A surface that mixes flexible, positively charged side chains with small nonpolar patches and loop backbone poses an awkward chemical problem, because a binder must compensate for the water it displaces from every polar group it covers. The site considered here, on human nucleoredoxin-like protein 2 (NXNL2), was of this kind, and the binder was an antibody Fv. All structures and effects on binding came from computation, and none was measured.

The target sequence was: MVDILGERHLVTCKGATVEAEAALQNKVVALYFAAARCAPSRDFTPLLCDFYTALVAEARRPAPFEVVFVSADGSSQEMLDFMRELHGAWLALPFHDPYRHELRKRYNVTAIPKLVIVKQNGEVITNKGRKQIRERGLACFQDWVEAADIFQNFSV

The starting Fv, numbered sequentially along each chain, was: VH: QVQLVQSGAEVKKPGSSVKVSCKASGGTFDSYAIHWVRQAPGQGLEWMGEIIPIFGEADYNQRFKGRVTITADESTSTAYMELSSLRSEDTAVYYCARDSEYYDYAFDIWGQGTLVTVSS VL: DIVMTQTPLSLSVTPGQPASISCRSSQSLLYSDGETYLHWYLQKPGQSPQLLIYEVSNRFSGVPDRFSGSGSGTDFTLKISRVEAEDVGVYYCMQSTEWPYTFGQGTKLEIK

A model of the two together, with the target as the first chain:
Amino acid sequence: MVDILGERHLVTCKGATVEAEAALQNKVVALYFAAARCAPSRDFTPLLCDFYTALVAEARRPAPFEVVFVSADGSSQEMLDFMRELHGAWLALPFHDPYRHELRKRYNVTAIPKLVIVKQNGEVITNKGRKQIRERGLACFQDWVEAADIFQNFSV
Amino acid sequence: QVQLVQSGAEVKKPGSSVKVSCKASGGTFDSYAIHWVRQAPGQGLEWMGEIIPIFGEADYNQRFKGRVTITADESTSTAYMELSSLRSEDTAVYYCARDSEYYDYAFDIWGQGTLVTVSS
Amino acid sequence: DIVMTQTPLSLSVTPGQPASISCRSSQSLLYSDGETYLHWYLQKPGQSPQLLIYEVSNRFSGVPDRFSGSGSGTDFTLKISRVEAEDVGVYYCMQSTEWPYTFGQGTKLEIK
């Protein structure tokens, strides 16, 4: 993820900081634009959590998949509360990182929730990740990993 | 059934400002972009800018050279477009429009339009 | 800015006959995500514009199947297989691939 996240740091819902390069290397990355007070975001986040958990947290061989939450919340506390309440064990840009605006513009995000699936170089695999998860469930990940040209054994 | 209801027609003098409102009802307001489009009499459509209310920042067509300000009030589900330093060529119908997740960057719902007439 | 050029600017059609409207963009409307953000609107007399076709060829909810869109790159077409009296108005193409969003100049459809 050098091109779009470079040497940035990401955060977990518990406040731990991780380096983006190390956390995202050799993975399909989903950029998740959302906010706690947005009813459609609250409706979709549990579906994304189930999807992520099945692929990564509860799989015998975790899939090469990571979610980076790009918050549109009004405060750091709202962001963290949202992550603790409904999110999976994925990562986020820090609330105060101005790069959240740059990513919104880069991926032309005009509505939330939005799930943009990207390759390692930041190239878009699909900007319709929410629709694909809702319609096809776990099966859509096979298409994403093939498009990203990442080979790894994983099970769902 | 989401509706966008705009404020009424206005008559303004050159050099003044106009602020048009666009109230959303029947759906979510703050997570979708609200766009502003104008149409001079007998002319085509011109995109002016947009706001996603939850972000609070607007993006503008540079053709308006800082004369347009787009804002939103989430507590009233209302977007506003203010055009300053009015000229006679700003006489137009001003529309608000929404895009939605399923129609990314297309405008699925339009307000009824607000006629702004600029005359001395 | 991407310039959108529609032809013809005016059509006069006998009811029941087909109509075809062309829209050409000054550069490709293919976005980096592999999608093409070209849309068609109809503005009936005295009304706001309404969405007909989104993303080149997808009919918006409630739009009759006599309307169809096609094209790629820089060349796009809206077709009406059988024009009806209710189809009168001005048709606009719009691109939303990049800011600023831009419209074609419009095609006025009239009934003979």
């Amino acid at each position: 993820m050098v091109d779009i996240l470079g040497e940035r740091h990401l955060v977990t819902c518990k406040g731990a900081t991780v380096e983006a390069e190390a956390a995202l290397q050799n993975k399909v990355v989903a950029l998740y634009f959302a906010a706690a007070r947005c009813a459609p975001s609250r409706d979709f986040t549990p579906l994304l959590c189930d999807f992520y958990t099945a692929l990564v947290a509860e799989a015998r061989r975790p899939a090469p998949f990571e979610v980076v939450f790009v918050s549109a919340d009004g405060s750091s506390q709202e962001m963290l509360d949202f992550m603790r309440e409904l999110h999976g064990a994925w990562l986020a840009l820090p609330f105060h990182d101005p790069y959240r605006h740059e990513l919104r513009k880069r991926y032309n995000v005009t509505a939330i929730p939005k799930l943009v699936i990207v390759k390692q170089n930041g190239e878009v695999i699909t900007n319709k990740g929410r629709k694909q998860i809702r319609e096809r469930g776990l099966a859509c990940f096979q298409d994403w990993v093939e498009a990203a040209d990442i080979f790894q054994n994983f099970s769902v | 059934q989401v509706q966008l209801v705009q404020s009424g027609a206005e008559v303004k003098k050159p050099g003044s400002s106009v602020k048009v409102s666009c109230k959303a009802s029947g759906g979510t307001f703050d997570s979708y972009a609200i766009h502003w489009v104008r149409q001079a009499p007998g002319q085509g459509l011109e995109w002016m800018g947009e706001i996603i209310p939850i972000f609070g920042e607007a993006d503008y067509n540079q053709r308006f050279k800082g004369r347009v300000t787009i804002t939103a009030d989430e507590s009233t589900s209302t977007a506003y477009m203010e055009l300053s330093s009015l000229r006679s060529e700003d006489t137009a119908v001003y529309y608000c429009a929404r895009d939605s997740e399923y129609y990314d960057y297309a405008f699925d719902i339009w307000g009824q339009g607000t006629l702004v007439t600029v005359s001395s | 800015d991407i310039v959108m050029t529609q032809t013809p600017l005016s059509l006069s059609v006998t009811p029941g006959q087909p109509a075809s409207i062309s829209c050409r963009s000054s550069q490709s409307l293919l976005y980096s995500d592999g999608e093409t953000y070209l849309h068609w609107y109809l503005q009936k007399p005295g009304q706001s514009p309404q969405l007909l076709i989104y993303e080149v060829s997808n009919r918006f909810s409630g739009v009759p199947d006599r309307f169809s869109g096609s094209g790629s790159g820089t060349d796009f077409t809206l077709k009406i297989s059988r024009v009806e009296a209710e189809d009168v108005g001005v048709y606009y193409c719009m691109q939303s691939t990049e800011w600023p969003y831009t419209f074609g100049q419009g095609t006025k459809l009239e009934i003979k």

The first variant changed heavy-chain isoleucine 54 to tryptophan and glutamate 57 to threonine, and was a far better predicted binder. The starting Fv could not be placed reliably, but Trp54 now lay against target Ala72, Arg104 and Val109 through Ile112, hydrogen-bonding to the Thr110 backbone. Thr57 only grazed target Arg104. The contacts suggested a larger role for the indole, although the changes were not separated. This variant became the incumbent, the best design so far and the basis for further changes.

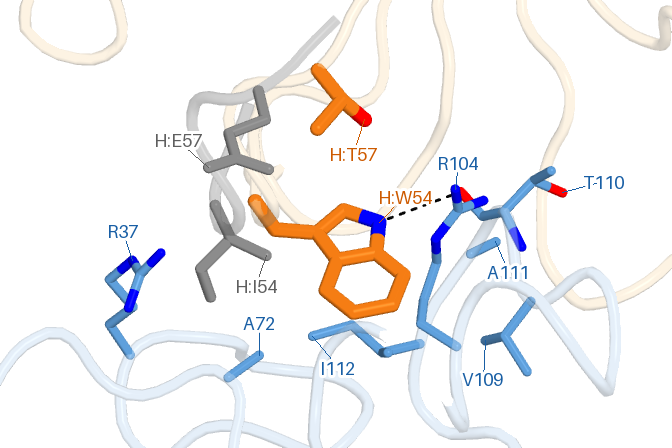
Heavy-chain isoleucine 54 to tryptophan and glutamate 57 to threonine, with old side chains gray, new ones orange and target residues, including Arg104 and Thr110, blue. Only one of the repeated predictions is pictured each time, with dashes for its possible hydrogen bonds; the text goes by what most predictions agree on, which may be fewer bonds.

Changing heavy-chain aspartate 30 to serine, alanine 33 to glycine and tryptophan 54 to leucine was predicted to weaken binding greatly. In the incumbent, Asp30 met target Arg37, and Ala33 made a backbone-to-backbone hydrogen bond with target Thr110. Removing the indole or loosening the backbone with glycine may have been costly, but no dependable complex emerged to show this.

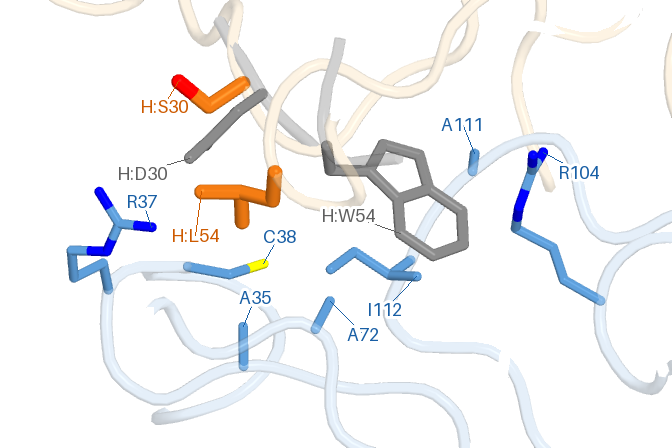
Heavy-chain tryptophan 54 to leucine and aspartate 30 to serine, near target Arg37, Ala72 and Ile112.

For heavy-chain phenylalanine 55 to tryptophan, aspartate 99 to tryptophan and tyrosine 105 to leucine, the predicted effect was strongly negative, and placement was again uncertain. Phe55 had rested against target His101 and Arg104, while Asp99 and Tyr105 had hydrogen-bonded to target Thr110 and the Asn108 backbone, respectively. Their more hydrophobic replacements plausibly disrupted these bonds.

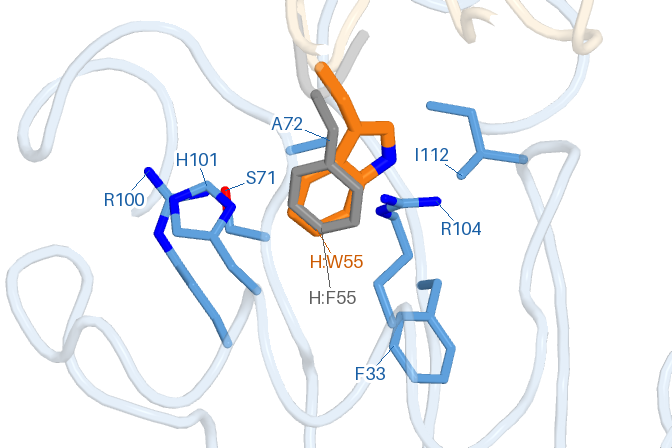
Heavy-chain phenylalanine 55 to tryptophan, near target Phe33, His101 and Arg104.

A variant changing heavy-chain aspartate 30 to serine and tryptophan 54 to isoleucine was a far poorer predicted binder and could not be positioned with confidence. Since Ala33 was intact, the incumbent appeared to depend on its indole, on the contact of Asp30 with target Arg37, or on both.

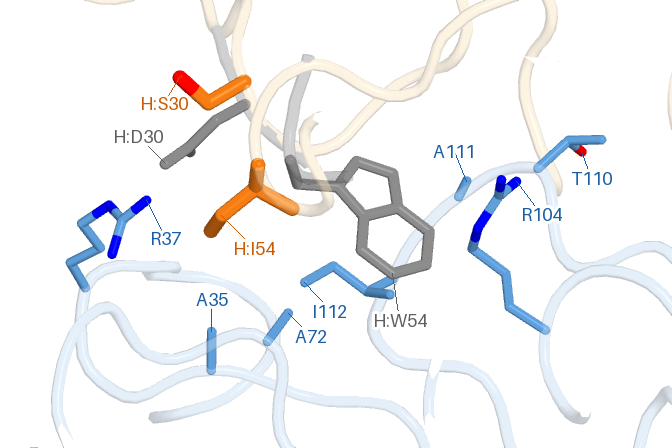
Heavy-chain tryptophan 54 to isoleucine and aspartate 30 to serine, near target Arg37, Thr110 and Ile112.

Combining heavy-chain aspartate 30 to serine, tryptophan 54 to isoleucine, phenylalanine 55 to tyrosine and tyrosine 105 to tryptophan was predicted to strengthen binding greatly, and all four were retained. Ser30 made no persistent contact, Ile54 met target Arg37, Ala72 and Ile112, and Tyr55 met target Ala72 and Arg104. Trp105 preserved its predecessor's interactions and added a hydrogen bond to target Thr110. Only positions 55 and 105 distinguished this variant from the preceding one, so one or both accounted for the reversal, perhaps by anchoring the target loop from CDR-H3.

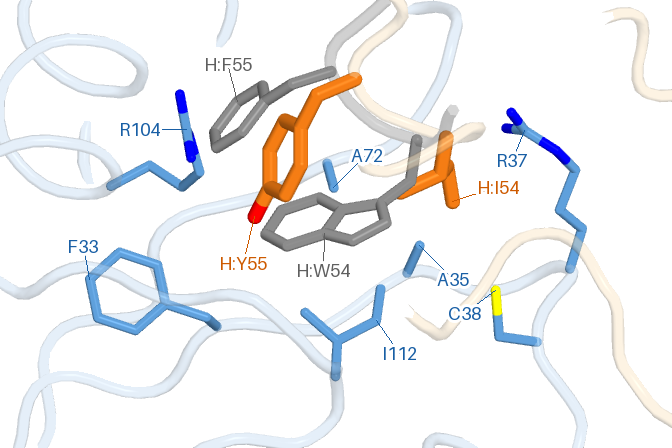
Heavy-chain tryptophan 54 to isoleucine and phenylalanine 55 to tyrosine, near target Arg37, Ala72 and Arg104.

Heavy-chain tyrosine 55 to phenylalanine with aspartate 104 to glutamate gave a poorer predicted binder. Phe55 added contact with target Ile112, but whereas Asp104 had formed salt bridges with target Lys114 and Lys128, Glu104 engaged only Lys114. The longer side chain may have held its charge less suitably between the lysines.

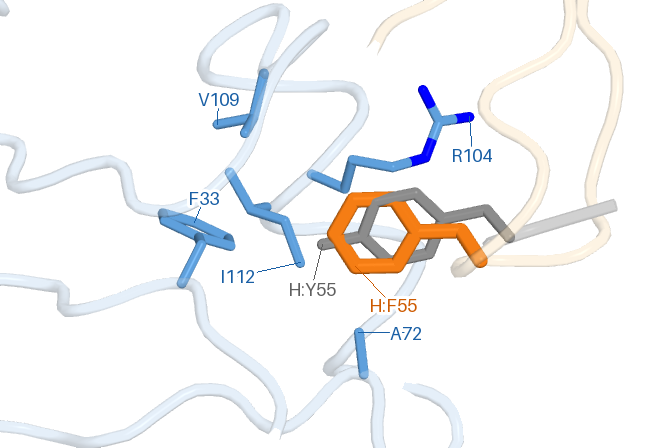
Heavy-chain tyrosine 55 to phenylalanine, near target Ala72, Arg104 and Ile112.

The predicted effect of light-chain serine 32 to aspartate, glutamate 35 to tyrosine and glutamate 55 to aspartate was negative. Position 32 still only brushed target Val124. Tyr35 leaned on target Lys128, but the shorter Asp55 lost the salt bridge to that lysine. Heavy-chain salt bridges to target Lys114 and Arg130 also disappeared, suggesting that the new contacts did not repay the lost charge pairing.

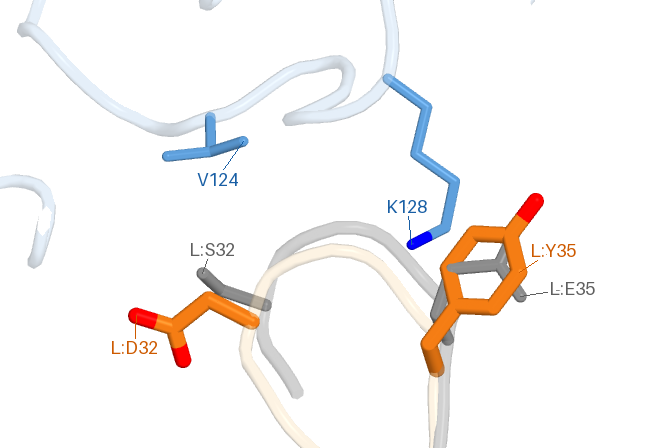
Light-chain glutamate 35 to tyrosine and serine 32 to aspartate, near target Val124 and Lys128.

Changing heavy-chain glutamate 50 to valine and tyrosine 55 to phenylalanine was predicted to weaken binding. Phe55 additionally reached target Val109 and Ile112, while Val50 lost the glutamate's marginal contact with target Asn108 and Thr110, and heavy-chain Tyr32 left target Ala111. These small shifts offered no clear explanation.

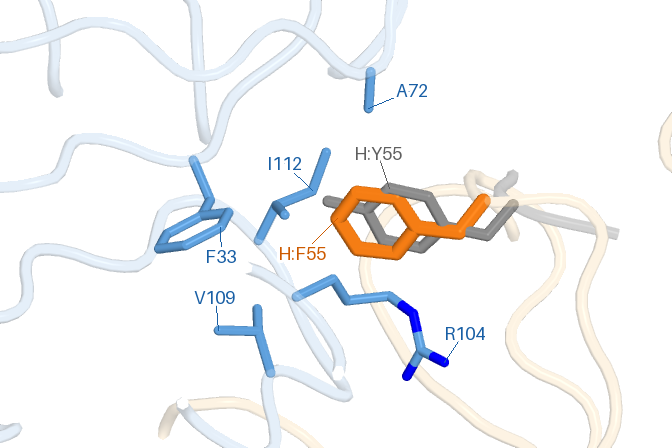
Heavy-chain tyrosine 55 to phenylalanine, near target Ala72, Val109 and Ile112.

Heavy-chain tyrosine 55 to phenylalanine, together with light-chain threonine 97 to isoleucine and tryptophan 99 to leucine, produced a slightly better predicted binder and a new incumbent. Phe55 again reached target Ile112, Ile97 had no stable contact, and Leu99 grazed target Asn108. Light-chain Tyr31 and Ser32 gained contacts around target Glu123 and Val124. Since the same change at position 55 had accompanied both gains and losses, its partners probably decided the outcomes.

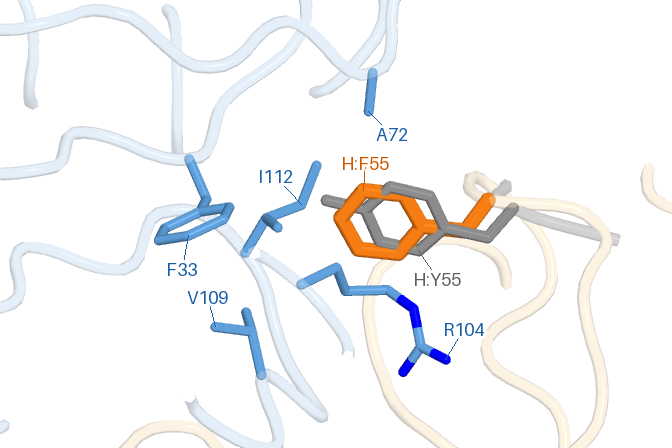
Heavy-chain tyrosine 55 to phenylalanine, near target Phe33, Arg104 and Ile112.

With light-chain isoleucine 97 to threonine, leucine 99 to tyrosine and tyrosine 101 to tryptophan, the predicted effect was negative. Tyr99 gained a hydrogen bond to target Asn108, but Trp101 lost the one Tyr101 had made, and light-chain Tyr31 and Ser32 lost their packing. The new bond was apparently insufficient compensation.

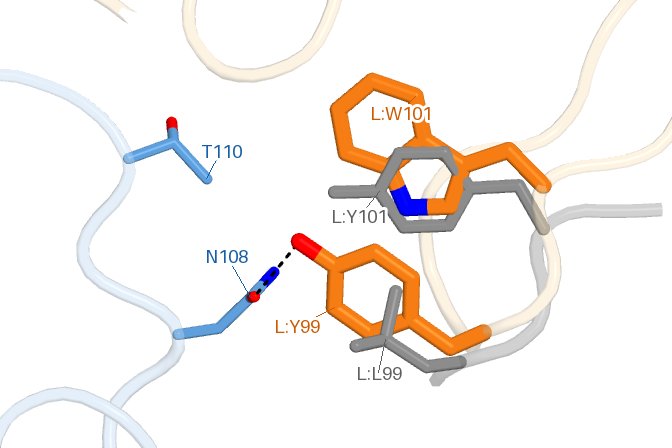
Light-chain leucine 99 to tyrosine and tyrosine 101 to tryptophan, near target Asn108 and Thr110.

The single change of heavy-chain tyrosine 103 to glycine was predicted to strengthen binding and was kept. The tyrosine had made no lasting contact, whereas the Gly103 backbone hydrogen-bonded to target Thr110 and Lys114. Neighbouring Tyr102 also bonded to that lysine through its backbone and settled against target Arg130. Removing the ring probably let CDR-H3 bring its main chain closer.

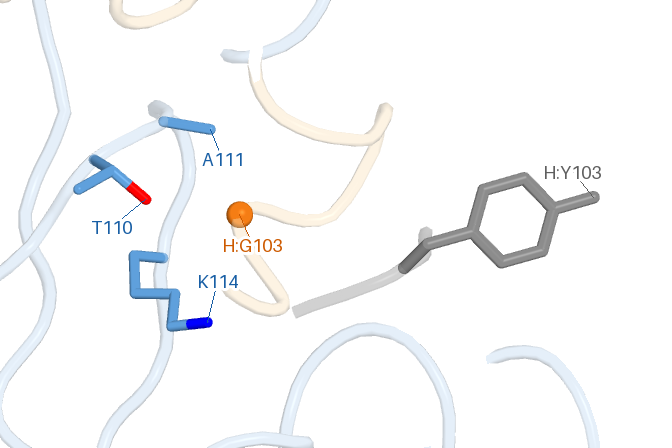
Heavy-chain tyrosine 103 to glycine, with the old binder superposed on the new pose, near target Thr110, Ala111 and Lys114.

Changing heavy-chain phenylalanine 55 to tryptophan alone left predicted binding essentially unchanged, and the incumbent stood. The larger ring gained target Ser71, Arg100 and His101 but lost Ile112. Heavy-chain Thr57 and Asp104 also lost polar bonds to target Arg104 and Lys128, respectively, which may have offset the broader packing.

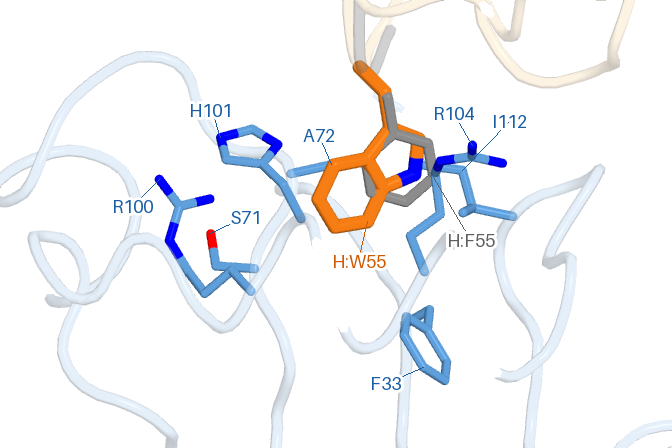
Heavy-chain phenylalanine 55 to tryptophan, near target Ser71, Arg100 and His101.

The predicted effect of heavy-chain tyrosine 102 to glutamate, with light-chain isoleucine 97 to threonine and leucine 99 to tryptophan, was roughly neutral, and none was retained. Glu102 gave up the tyrosine's contacts with target Lys114 and Arg130, while Trp99 lay against target Lys105 and hydrogen-bonded to Asn108. Gains and losses plausibly cancelled.

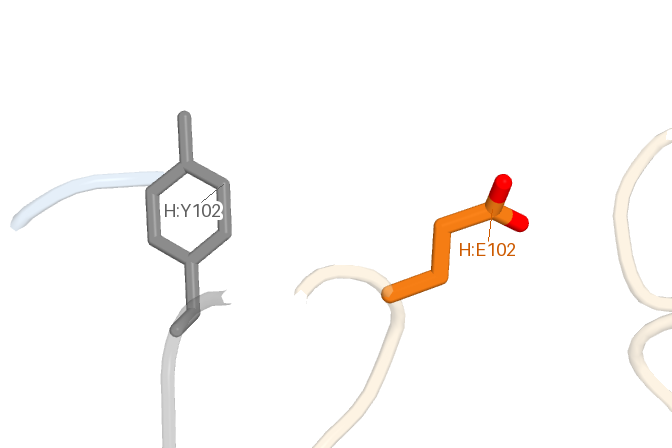
Heavy-chain tyrosine 102 to glutamate, with the old binder superposed on the new pose and no target residue near enough to draw.

Heavy-chain isoleucine 54 to serine yielded a better predicted binder, which replaced the incumbent. Ile54 had touched target Ala35, Arg37, Ala72 and Ile112. Ser54 kept the Ile112 contact and hydrogen-bonded through its backbone to Arg37, while heavy-chain Thr28, Ile52 and Phe55 gained target Pro40, Ala111 and Val70, respectively. In this background, a smaller residue may have allowed its surroundings to fit more closely.

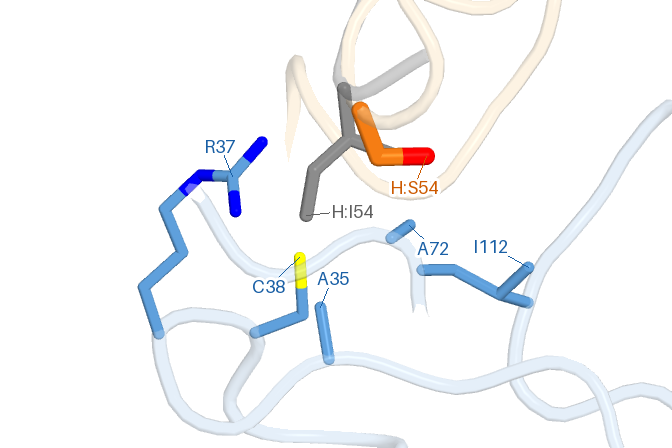
Heavy-chain isoleucine 54 to serine, near target Arg37, Ala72 and Ile112.

Changing heavy-chain phenylalanine 55 to asparagine and glycine 103 to leucine, with light-chain aspartate 33 to tyrosine, was predicted to weaken binding greatly. Asn55 lost the ring's packing against target Phe33, Val70, Ser71, Ala72 and Arg104, and Leu103 lost the backbone bond to target Lys114. Light-chain Tyr33 exchanged a hydrogen bond to target Asn127 for one to Asp143 and contact with Ile125 and Thr126. The heavy-chain losses were plausible causes, though neither was isolated.

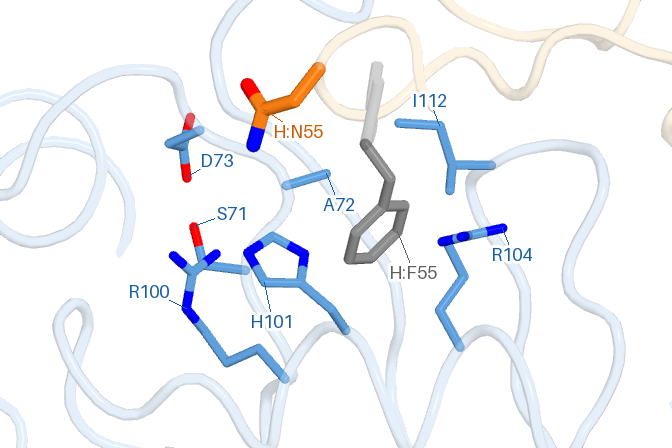
Heavy-chain phenylalanine 55 to asparagine, near target Ala72, Asp73 and His101.

The best design overall was therefore the Ser54 variant, a far better predicted binder than the starting Fv, with a confidently modelled interface. It differed from the start by heavy-chain Ser30, Ser54, Thr57, Gly103 and Trp105, and light-chain Ile97 and Leu99.

Its sequence was: VH: QVQLVQSGAEVKKPGSSVKVSCKASGGTFSSYAIHWVRQAPGQGLEWMGEIIPSFGTADYNQRFKGRVTITADESTSTAYMELSSLRSEDTAVYYCARDSEYGDWAFDIWGQGTLVTVSS VL: DIVMTQTPLSLSVTPGQPASISCRSSQSLLYSDGETYLHWYLQKPGQSPQLLIYEVSNRFSGVPDRFSGSGSGTDFTLKISRVEAEDVGVYYCMQSIELPYTFGQGTKLEIK

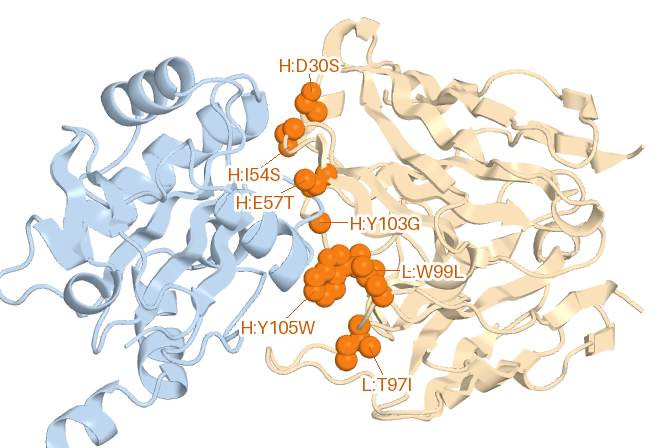
The final complex, with the target pale blue, the binder pale orange and side chains differing from the start as orange spheres.

Taken together, the predictions favored a binder that satisfied the target loop from Asn108 to Ile112 with hydrogen bonds, supplied by the backbones of heavy-chain Ser31 and Ala33 and the side chains of heavy-chain Asp99 and Trp105 and light-chain Tyr101. In the heavy chain they favored an aromatic ring at 55, beside target Ala72 and Arg104, and glycine at 103, beside target Lys114. Position 54 depended on context: tryptophan appeared useful early, but serine surpassed isoleucine in the later interface. Carboxylates matched the target's positive charges, with heavy-chain Asp59 at Arg104, heavy-chain Glu74 at Arg37, and heavy-chain Asp104 and light-chain Glu55 at Lys128. The predictions disfavored, mostly on the evidence of combined changes, altering the length of those last two acids, replacing light-chain Tyr101, removing the ring at heavy-chain 55 or placing bulk at heavy-chain 103.